Mutations in an antibody Fv against a Bacteroidota nucleotidyltransferase domain protein

The starting design is an antibody Fv modelled against a polymerase beta nucleotidyltransferase domain-containing protein from Bacteroidota. Every structure and effect described here comes from a computed prediction of the interface, not from measurement.

Target sequence: MVIKENYCRAEEIGLSNEDLNKIRLVFTSFSKIEQVLLYGSRAKGSAKTYSDIDITLIGDYLDLNTKYNLDLALDDLYLPYTFDISIFSNIDNPDLLSHIERMGKLLYTI

Starting design: VH: QVQLQESGPGLVKPSQTLSLTCSFSGFSLTGLLEAVGWIRQPSGKGLEWLAHIYGDGDTAYNPSLKSRLTISKDTSKNQVSLKITSVTAADTAVYFCARVVIVNLEKNSWGQGTLVTVSS VL: DIQMTQSTSSLSASVGDRVTITCRASQSIYDALNWYQQKPGKAVKLLIYWASSLQSGVPSRFSGSGSGTDYTLTISSLQQEDFATYFCQQLISRQWTFGQGTKLEIK

Backbone model:
């Protein structure tokens, strides 16, 4: 289990406070989401302005329906980002798991 | 224009179930980023959130009261209902319904409230 | 679970006074905070959203400020119609948590 305790700051991941605040509030509408971790270029500090937002979901009862509905809800923000959403328990790529463990940043927890 | 209006029994006897209905107009509760919920205020006291329901039917409950609360919606009637079981005098309050639009907080709006008194 | 504290439950002031009402969160809430005005027999009115944004139709004498855990509502020159109870609400979690309120009364 990946344990992260402090929310990352918007400047660490190349987002405005306003955008990050809206993104976080979307997660509150999904009871099955227990944590959201950011990974990829934004977690590494190498993101460009409109780089993808790579996130993985943590929760005991997550399914593809939750992932699909989350993608729709994030799209309704009308932000200029593309979200790449995965479910952490479904990840079996060791290099990706290592990256998330080392560089992952906490966006949301219950 | 958005409007919410509460209706309830006014007076309820201890141990009974309190039923409240929020009827609203100017929006439909269908979106993933919208919720309608219930807040109560005992006389001279603060606001206590009870429960809310999202457009997709997902719910959230105040953990200290969860065993006594049931929230539900009827989307075709633009109504959200709350039931509170086994009421006592501590449940005497003004009950408000409110709309929260998760990422458009300026669209949050409240009903005028309805008084419920729990008395023998 | 996030607790919201308004340390002052009641305040007496005169018309024309500057009034400050405070709200403290038990942890950072990242400006996800609304201020409301409540008068008896009236719907609760949104004054300030996102900690500092003034709602349409609210007089400019109302302002919000703060960050992190500490937030403030200011009324720059109190008017007769401003005597009411004021609440803060955090919106960063699935629970809708309110401060206990500050009642503003005529001195």
């Amino acid at each position: 289990m990946v344990i992260k305790e402090n929310y990352c700051r918007a400047e660490e991941i190349g987002l405005s406070n306003e955008d990050l605040n809206k993104i976080r509030l979307v997660f509150t509408s999904f009871s099955k989401i227990e944590q959201v971790l950011l990974y990829g270029s934004r977690a590494k500090g190498s993101a460009k302005t409109y780089s993808d937002i790579d996130i993985t979901l943590i929760g005991d009862y997550l399914d593809l329906n939750t992932k699909y509905n989350l993608d729709l809800a994030l799209d309704d923000l009308y932000l200029p980002y593309t979200f790449d959403i995965s479910i952490f328990s479904n990840i079996d790529n060791p290099d990706l798991l290592s990256h998330i463990e080392r560089m992952g940043k906490l966006l949301y927890t219950i | 224009q958005v409007q919410l209006q509460e209706s309830g029994p006014g007076l309820v006897k201890p141990s009974q179930t309190l039923s409240l209905t929020c009827s609203f107009s100017g929006f439909s509760l269908t979106g993933l980023l919208e919720a309608v919920g219930w807040i109560r205020q005992p006389s001279g006291k603060g606001l206590e959130w009870l429960a809310h329901i999202y457009g997709d039917g997902d719910t959230a409950y105040n953990p200290s009261l969860k065993s006594r609360l049931t929230i539900s919606k009827d989307t075709s009637k633009n109504q959200v209902s709350l039931k509170i079981t086994s009421v006592t005098a501590a449940d005497t309050a003004v009950y408000f319904c409110a709309r929260v639009v998760i990422v458009n907080l300026e669209k949050n709006s409240w009903g005028q409230g309805t008084l419920v008194t729990v008395s023998s | 679970d996030i607790q919201m504290t308004q340390s002052t439950s009641s305040l007496s002031a005169s018309v024309g006074d500057r009034v400050t009402i405070t709200c403290r969160a038990s942890q950072s809430i990242y400006d996800a905070l609304n201020w409301y005005q409540q008068k008896p027999g009236k719907a609760v009115k949104l004054l300030i959203y996102w900690a500092s944004s003034l709602q349409s139709g609210v007089p400019s004498r109302f302002s919000g400020s703060g960050s992190g855990t500490d937030y403030t509502l200011t009324i720059s020159s109190l008017q007769q119609e401003d005597f009411a109870t004021y609440f803060c609400q955090q919106l960063i979690s699935r629970q809708w948590t309110f401060g206990q309120g500050t009642k503003l009364e005529i001195k």

Binder residues are marked HC (heavy chain) or LC (light chain), and numbering is sequential along each chain. The Fv sits across the target helix spanning N21 to S29. HC I102 and LC W50 meet target L25, HC L33 reaches target V26 and A73, and HC Y54, HC D58 and LC R94 form hydrogen bonds where the helix runs into a loop.

HC L33, in CDR-H1, rests against target V26 and A73. If we introduce HC L33F, should we expect the binder to improve?

Prediction: No, expect a large decline. The candidate has no reliable pose to inspect, but a ring may be too bulky for this spot between helices.

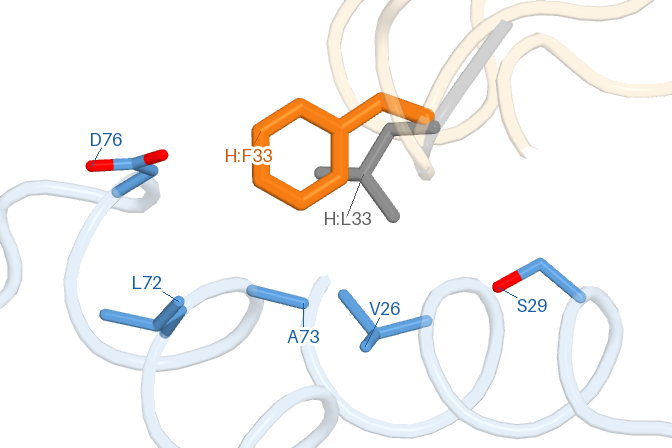
HC L33F near target V26 and A73, with the old side chain gray, the new one orange and target residues blue. These views use one predicted model apiece and draw its polar contacts as dashes; a bond that most other predictions lack is treated as absent in the text.

LC R94, in CDR-L3, hydrogen-bonds to the target's T28 backbone and lies against T28 and S31. Is LC R94Q expected to favour binding?

Prediction: No, it is unfavourable. The complex cannot be placed with confidence, so the cause stays uncertain.

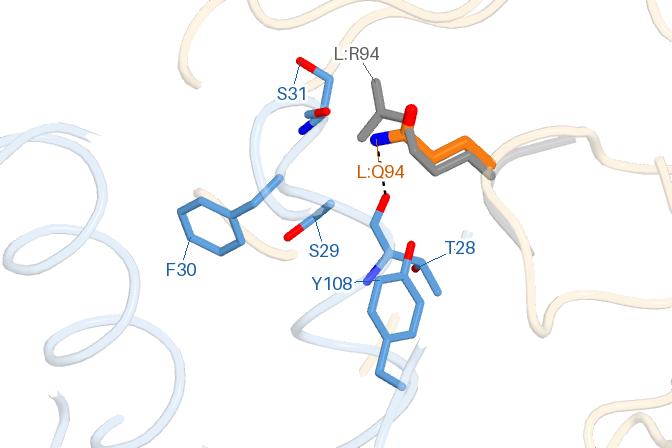
LC R94Q near target T28 and S31.

LC Y30, in CDR-L1, touches target Y7 and makes a backbone hydrogen bond to target N21. Is LC Y30L a stronger or weaker predicted binder than the running best?

Prediction: Neither, it is about on par, and the starting design stays. Leucine loses the hydrogen bond but touches target Y7 and R24, so nonpolar packing may make up the difference.

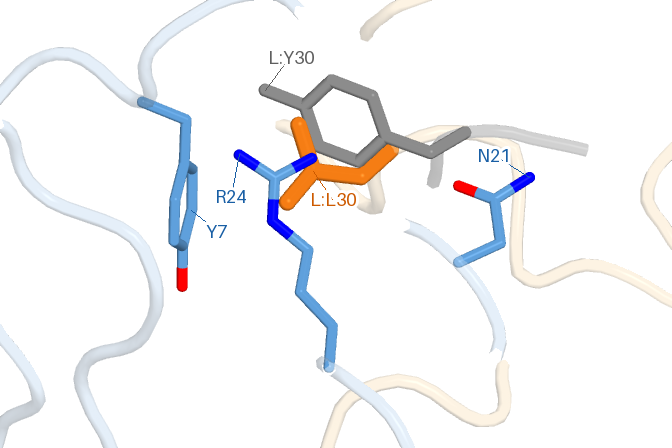
LC Y30L near target Y7, N21 and R24.

LC I92, in CDR-L3, only grazes target L25 and T28. How would modelled binding shift with LC I92F?

Prediction: It would probably strengthen, and this candidate becomes the running best. The ring reaches target Y7, R24 and T28, apparently filling space that isoleucine leaves open. Elsewhere, LC D31 gains a hydrogen bond to target N21, while HC L32, HC Y54 and HC D58 lose hydrogen bonds.

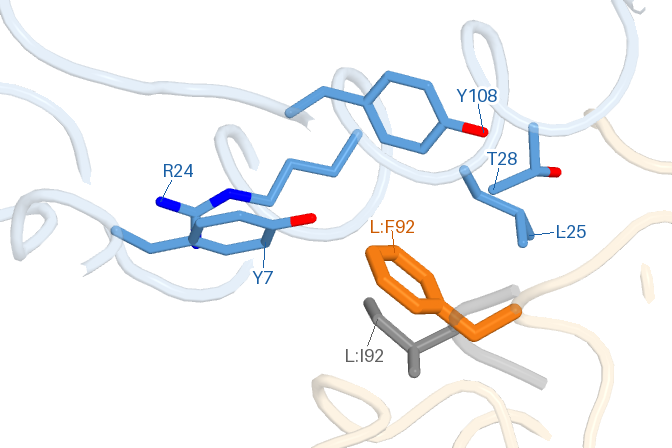
LC I92F near target Y7, R24 and T28.

LC W50, in CDR-L2, covers target N21, K22 and L25. Does LC W50T make this a better predicted binder?

Prediction: No, a worse one. Threonine keeps no consistent contact, probably because it is too small to span the helix face as tryptophan does.

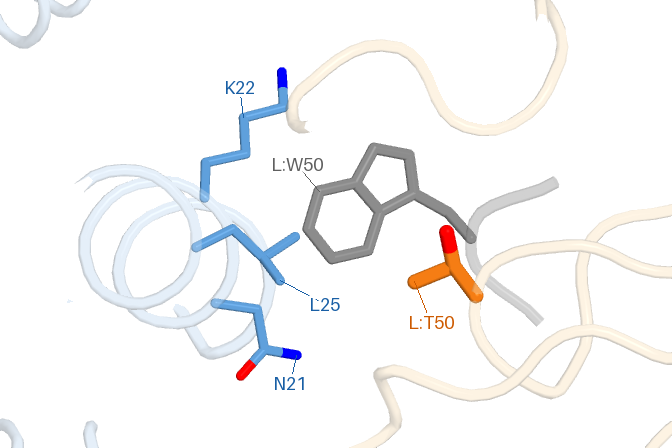
LC W50T near target N21, K22 and L25.

LC L91, in CDR-L3, lightly brushes target L25 and T28. Should we expect an improvement from LC L91I?

Prediction: No, expect a decline. Isoleucine does settle against target L25, but HC L105 loses its contact there. Branching close to the backbone may disturb how the neighbouring loops fit together.

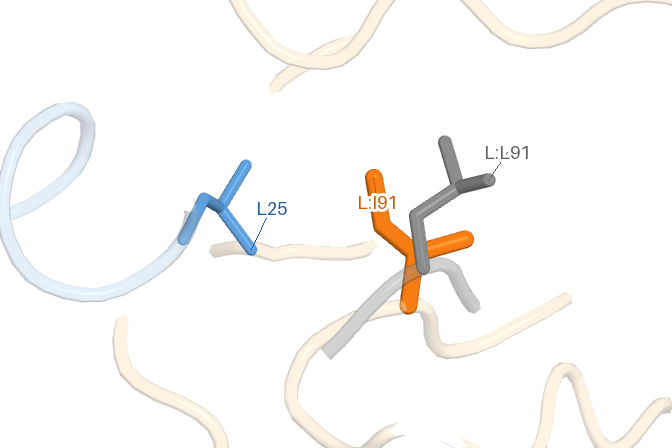
LC L91I near target L25.

In the running best, LC R94 hydrogen-bonds to the target's S29 backbone and touches S31. Is LC R94T a favourable change for predicted binding?

Prediction: No, it is highly unfavourable. No dependable pose emerges, though a short, branched side chain plausibly cannot reach the target backbone.

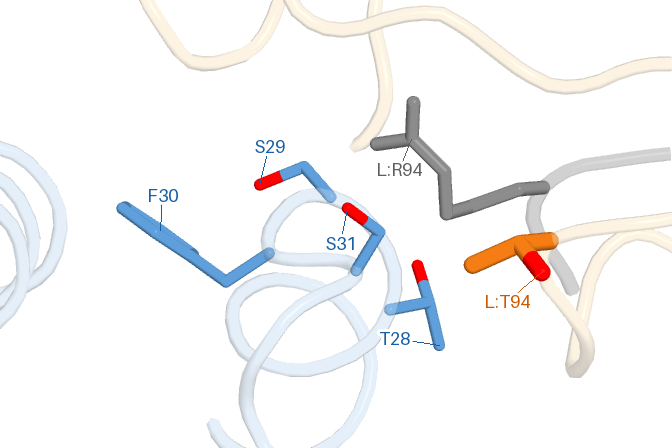
LC R94T near target S29 and S31.

LC R94Q replaces the same arginine at target S29 and S31, now with LC F92 present. Should this candidate be expected to bind more strongly or more weakly than the running best?

Prediction: More weakly. Glutamine bonds to the target's T28 backbone and touches T28 and S31. However, LC F92 loses target T28 and LC D31 loses its bond to target N21, which may contribute to the decline.

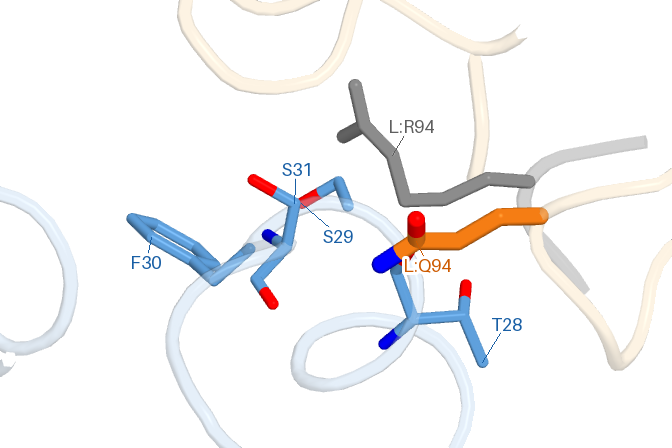
LC R94Q near target T28, S29 and S31.

HC D58, in CDR-H2, now makes only glancing contact with target S31. How would predicted binding shift if the binder took on HC D58Q?

Prediction: It would probably not shift, so aspartate stays. The longer glutamine hydrogen-bonds to target S31 and to the backbone of S29 and S31, while HC L33 loses contact with target F30. Extra hydrogen bonds may gain little where they merely replace bonds to water.

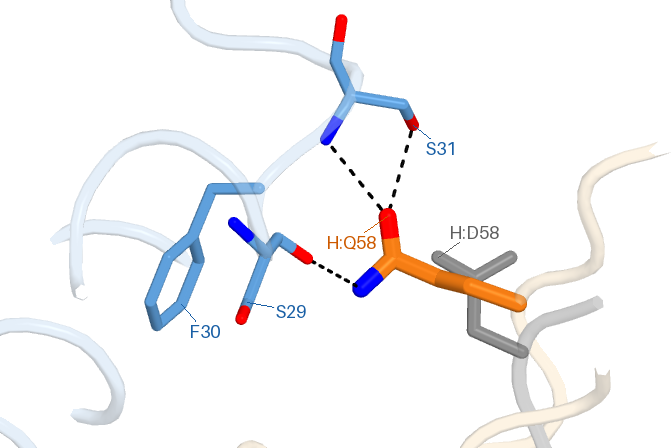
HC D58Q near target S29, F30 and S31.

LC D31, in CDR-L1, hydrogen-bonds to target N21. Is LC D31Y expected to make a better binder?

Prediction: No, a far worse one. Tyrosine gives up that bond and touches target N17 instead, and LC F92 comes away from target T28. The bulky ring may shift how the light chain sits.

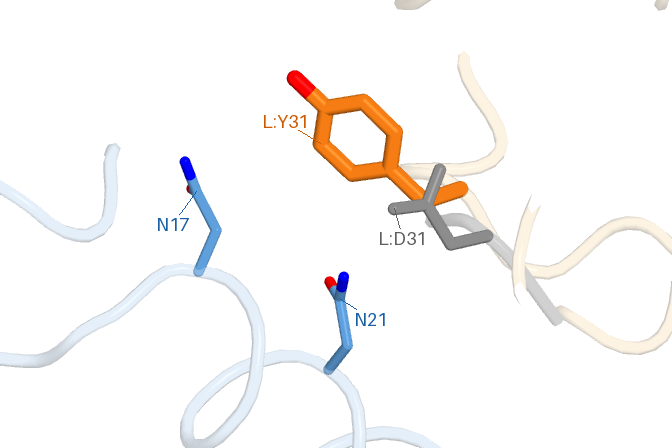
LC D31Y near target N17 and N21.

HC D56, in CDR-H2, has no lasting contact with the target. If we introduce HC D56G, should we expect the binder to improve?

Prediction: Yes, improvement is expected, and the mutation joins LC I92F in the running best. Glycine makes no lasting contact either, so the effect seems indirect, perhaps through a more relaxed turn or the removal of a charge. HC D58 and LC R94 regain bonds to the target backbone at S31 and T28 respectively, and HC V103 meets target K22. Some contacts lapse, including the bond from LC D31 to target N21.

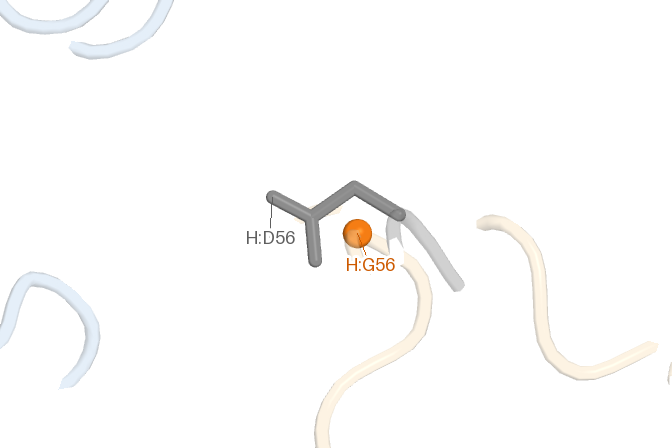
HC D56G, with no target residue close enough to be drawn.

LC R94 again bonds to the target's T28 backbone and rests on T28 and S31. Would LC R94V be favourable for modelled binding?

Prediction: No, it is strongly unfavourable. Valine retains only the packing against target T28. As with threonine, short reach is a likely problem, and valine's side chain cannot donate a hydrogen bond.

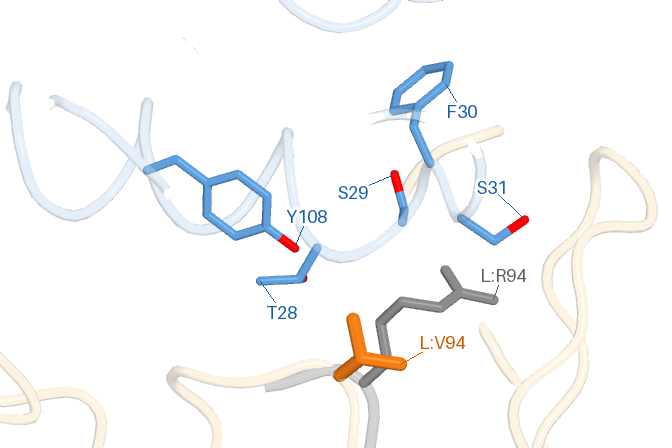
LC R94V near target T28 and S31.

LC L91 still just skims target L25 and T28. Is the LC L91S candidate predicted to be stronger or weaker than the running best?

Prediction: Much weaker. Serine hardly reaches target L25, HC L105 loses that residue, and LC W50 loses target K22. Together with the isoleucine result, this suggests that leucine's size and shape support the residues around it.

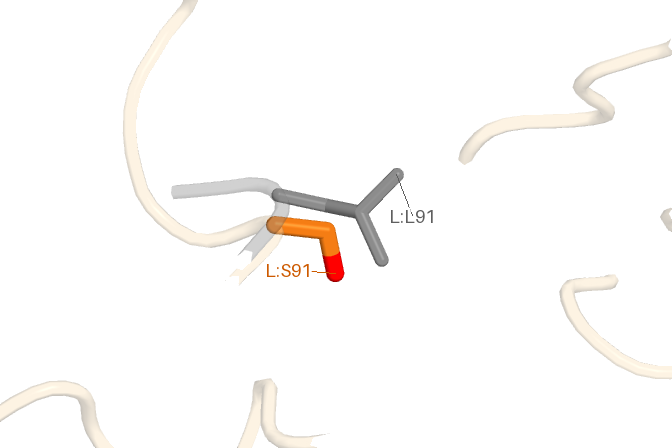
LC L91S, with no target residue near enough to appear.

LC Y30 now lies against target Y7 and R24, with its backbone bonded to target N21. How would predicted binding respond to LC Y30V?

Prediction: It would probably not shift, and the running best is unchanged. Like leucine, valine holds target Y7 and R24 without the hydrogen bond. LC F92 gains contact with target Y108, which may help offset the loss.

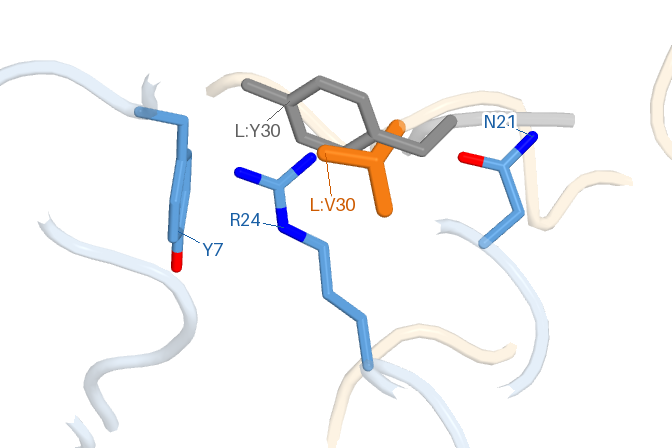
LC Y30V near target Y7, N21 and R24.

LC Y30F removes the hydroxyl from that same tyrosine beside target Y7, R24 and N21. Does it make a better predicted binder?

Prediction: Yes, it does, and it is carried into the running best. Phenylalanine preserves both the packing and the backbone bond, while LC A32 gains target L25 and LC F92 gains target Y108. A ring without the hydroxyl may let the light chain settle more snugly.

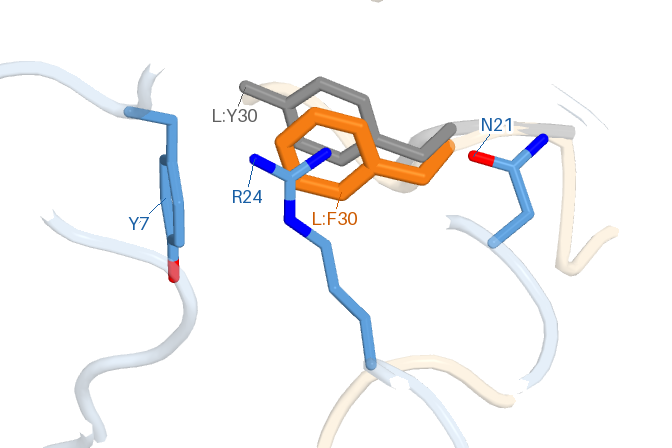
LC Y30F near target Y7, N21 and R24.

With HC G56 and LC F30 in place, LC R94 bonds to the target's T28 backbone and touches S31. Should we expect LC R94Q to improve this design?

Prediction: No, expect no meaningful change, so arginine stays. Glutamine makes the same contacts and the rest of the interface holds. Its cost in the earlier candidates therefore seems to depend on the surrounding residues.

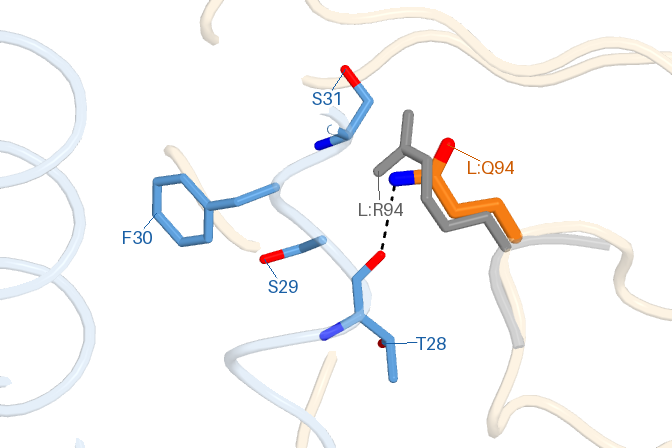
LC R94Q near target T28 and S31.

LC F30 sits against target Y7 and R24 and bonds through its backbone to target N21. Is LC F30E expected to be favourable for binding?

Prediction: No, it is unfavourable. Glutamate keeps only the backbone bond and forms no salt bridge with target R24. Losing the ring's packing probably matters, and LC A32, LC W50 and LC F92 also shed contacts.

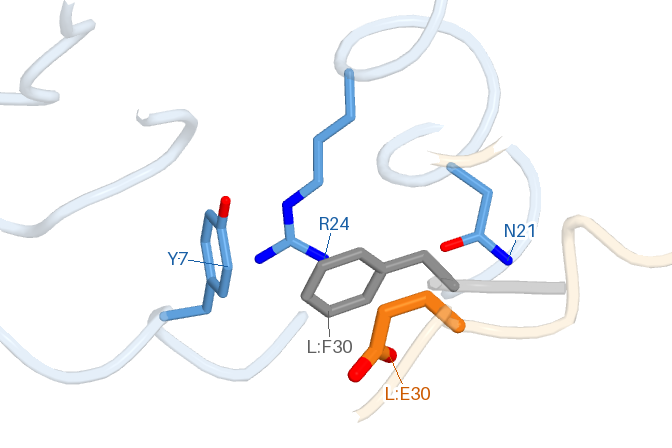
LC F30E near target Y7, N21 and R24.

LC F30K puts a positive charge in place of the same ring at target Y7 and R24. Is this candidate a stronger or weaker modelled binder than the running best?

Prediction: Weaker. Lysine keeps target Y7 and the backbone bond, but brings its charge close to the similarly charged target R24, which LC F92 also stops touching. Repulsion may contribute, though the decline with either charge suggests a preference for an uncharged side chain.

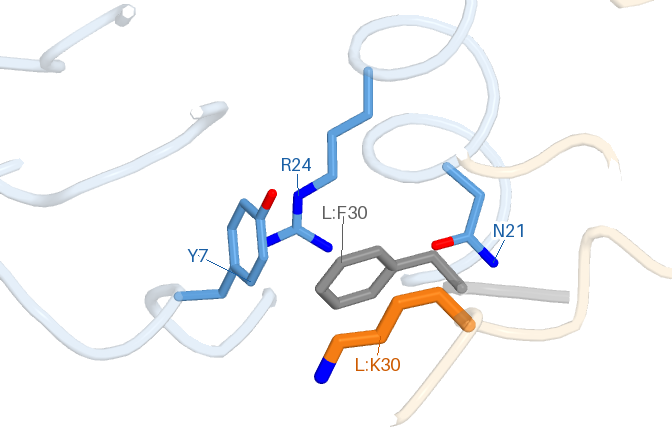
LC F30K near target Y7, N21 and R24.

The best design overall combines LC I92F, HC D56G and LC Y30F. It is predicted to bind far better than the start, and its interface is modelled with confidence.

Final design: VH: QVQLQESGPGLVKPSQTLSLTCSFSGFSLTGLLEAVGWIRQPSGKGLEWLAHIYGGGDTAYNPSLKSRLTISKDTSKNQVSLKITSVTAADTAVYFCARVVIVNLEKNSWGQGTLVTVSS VL: DIQMTQSTSSLSASVGDRVTITCRASQSIFDALNWYQQKPGKAVKLLIYWASSLQSGVPSRFSGSGSGTDYTLTISSLQQEDFATYFCQQLFSRQWTFGQGTKLEIK

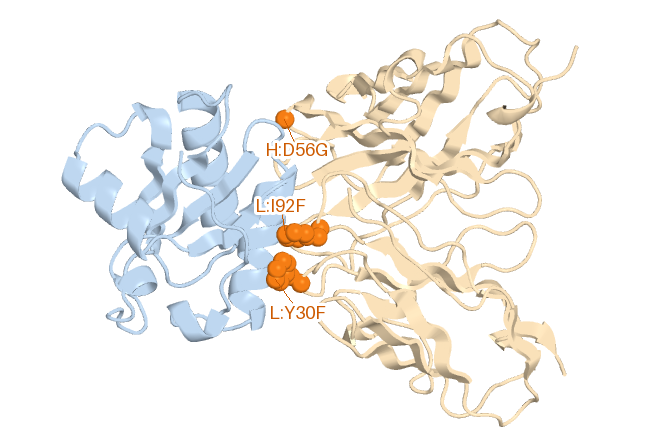
The whole final complex, with the target pale blue, the binder pale orange and the changes at LC 30, LC 92 and HC 56 as orange spheres.

On this target, the predictions favour nonpolar and aromatic coverage of the N21 to S29 helix and its neighbours. That means phenylalanines at LC 30 and LC 92 against target Y7 and R24, tryptophan at LC 50 over target N21, K22 and L25, and leucine at HC 33 against target V26 and A73. HC I102, HC L105 and LC A32 also surround target L25, while leucine at LC 91 and glycine at HC 56 appear to help indirectly. At the helix end, HC D58 bonds to target S31, with glutamine tolerated where tried. LC 94 is best served by a long hydrogen-bond donor, and arginine is more dependable than glutamine.

The predictions argue against bulky rings at HC 33 or LC 31, a small residue at LC 50, isoleucine or serine at LC 91, short branched side chains at LC 94, and either charge at LC 30.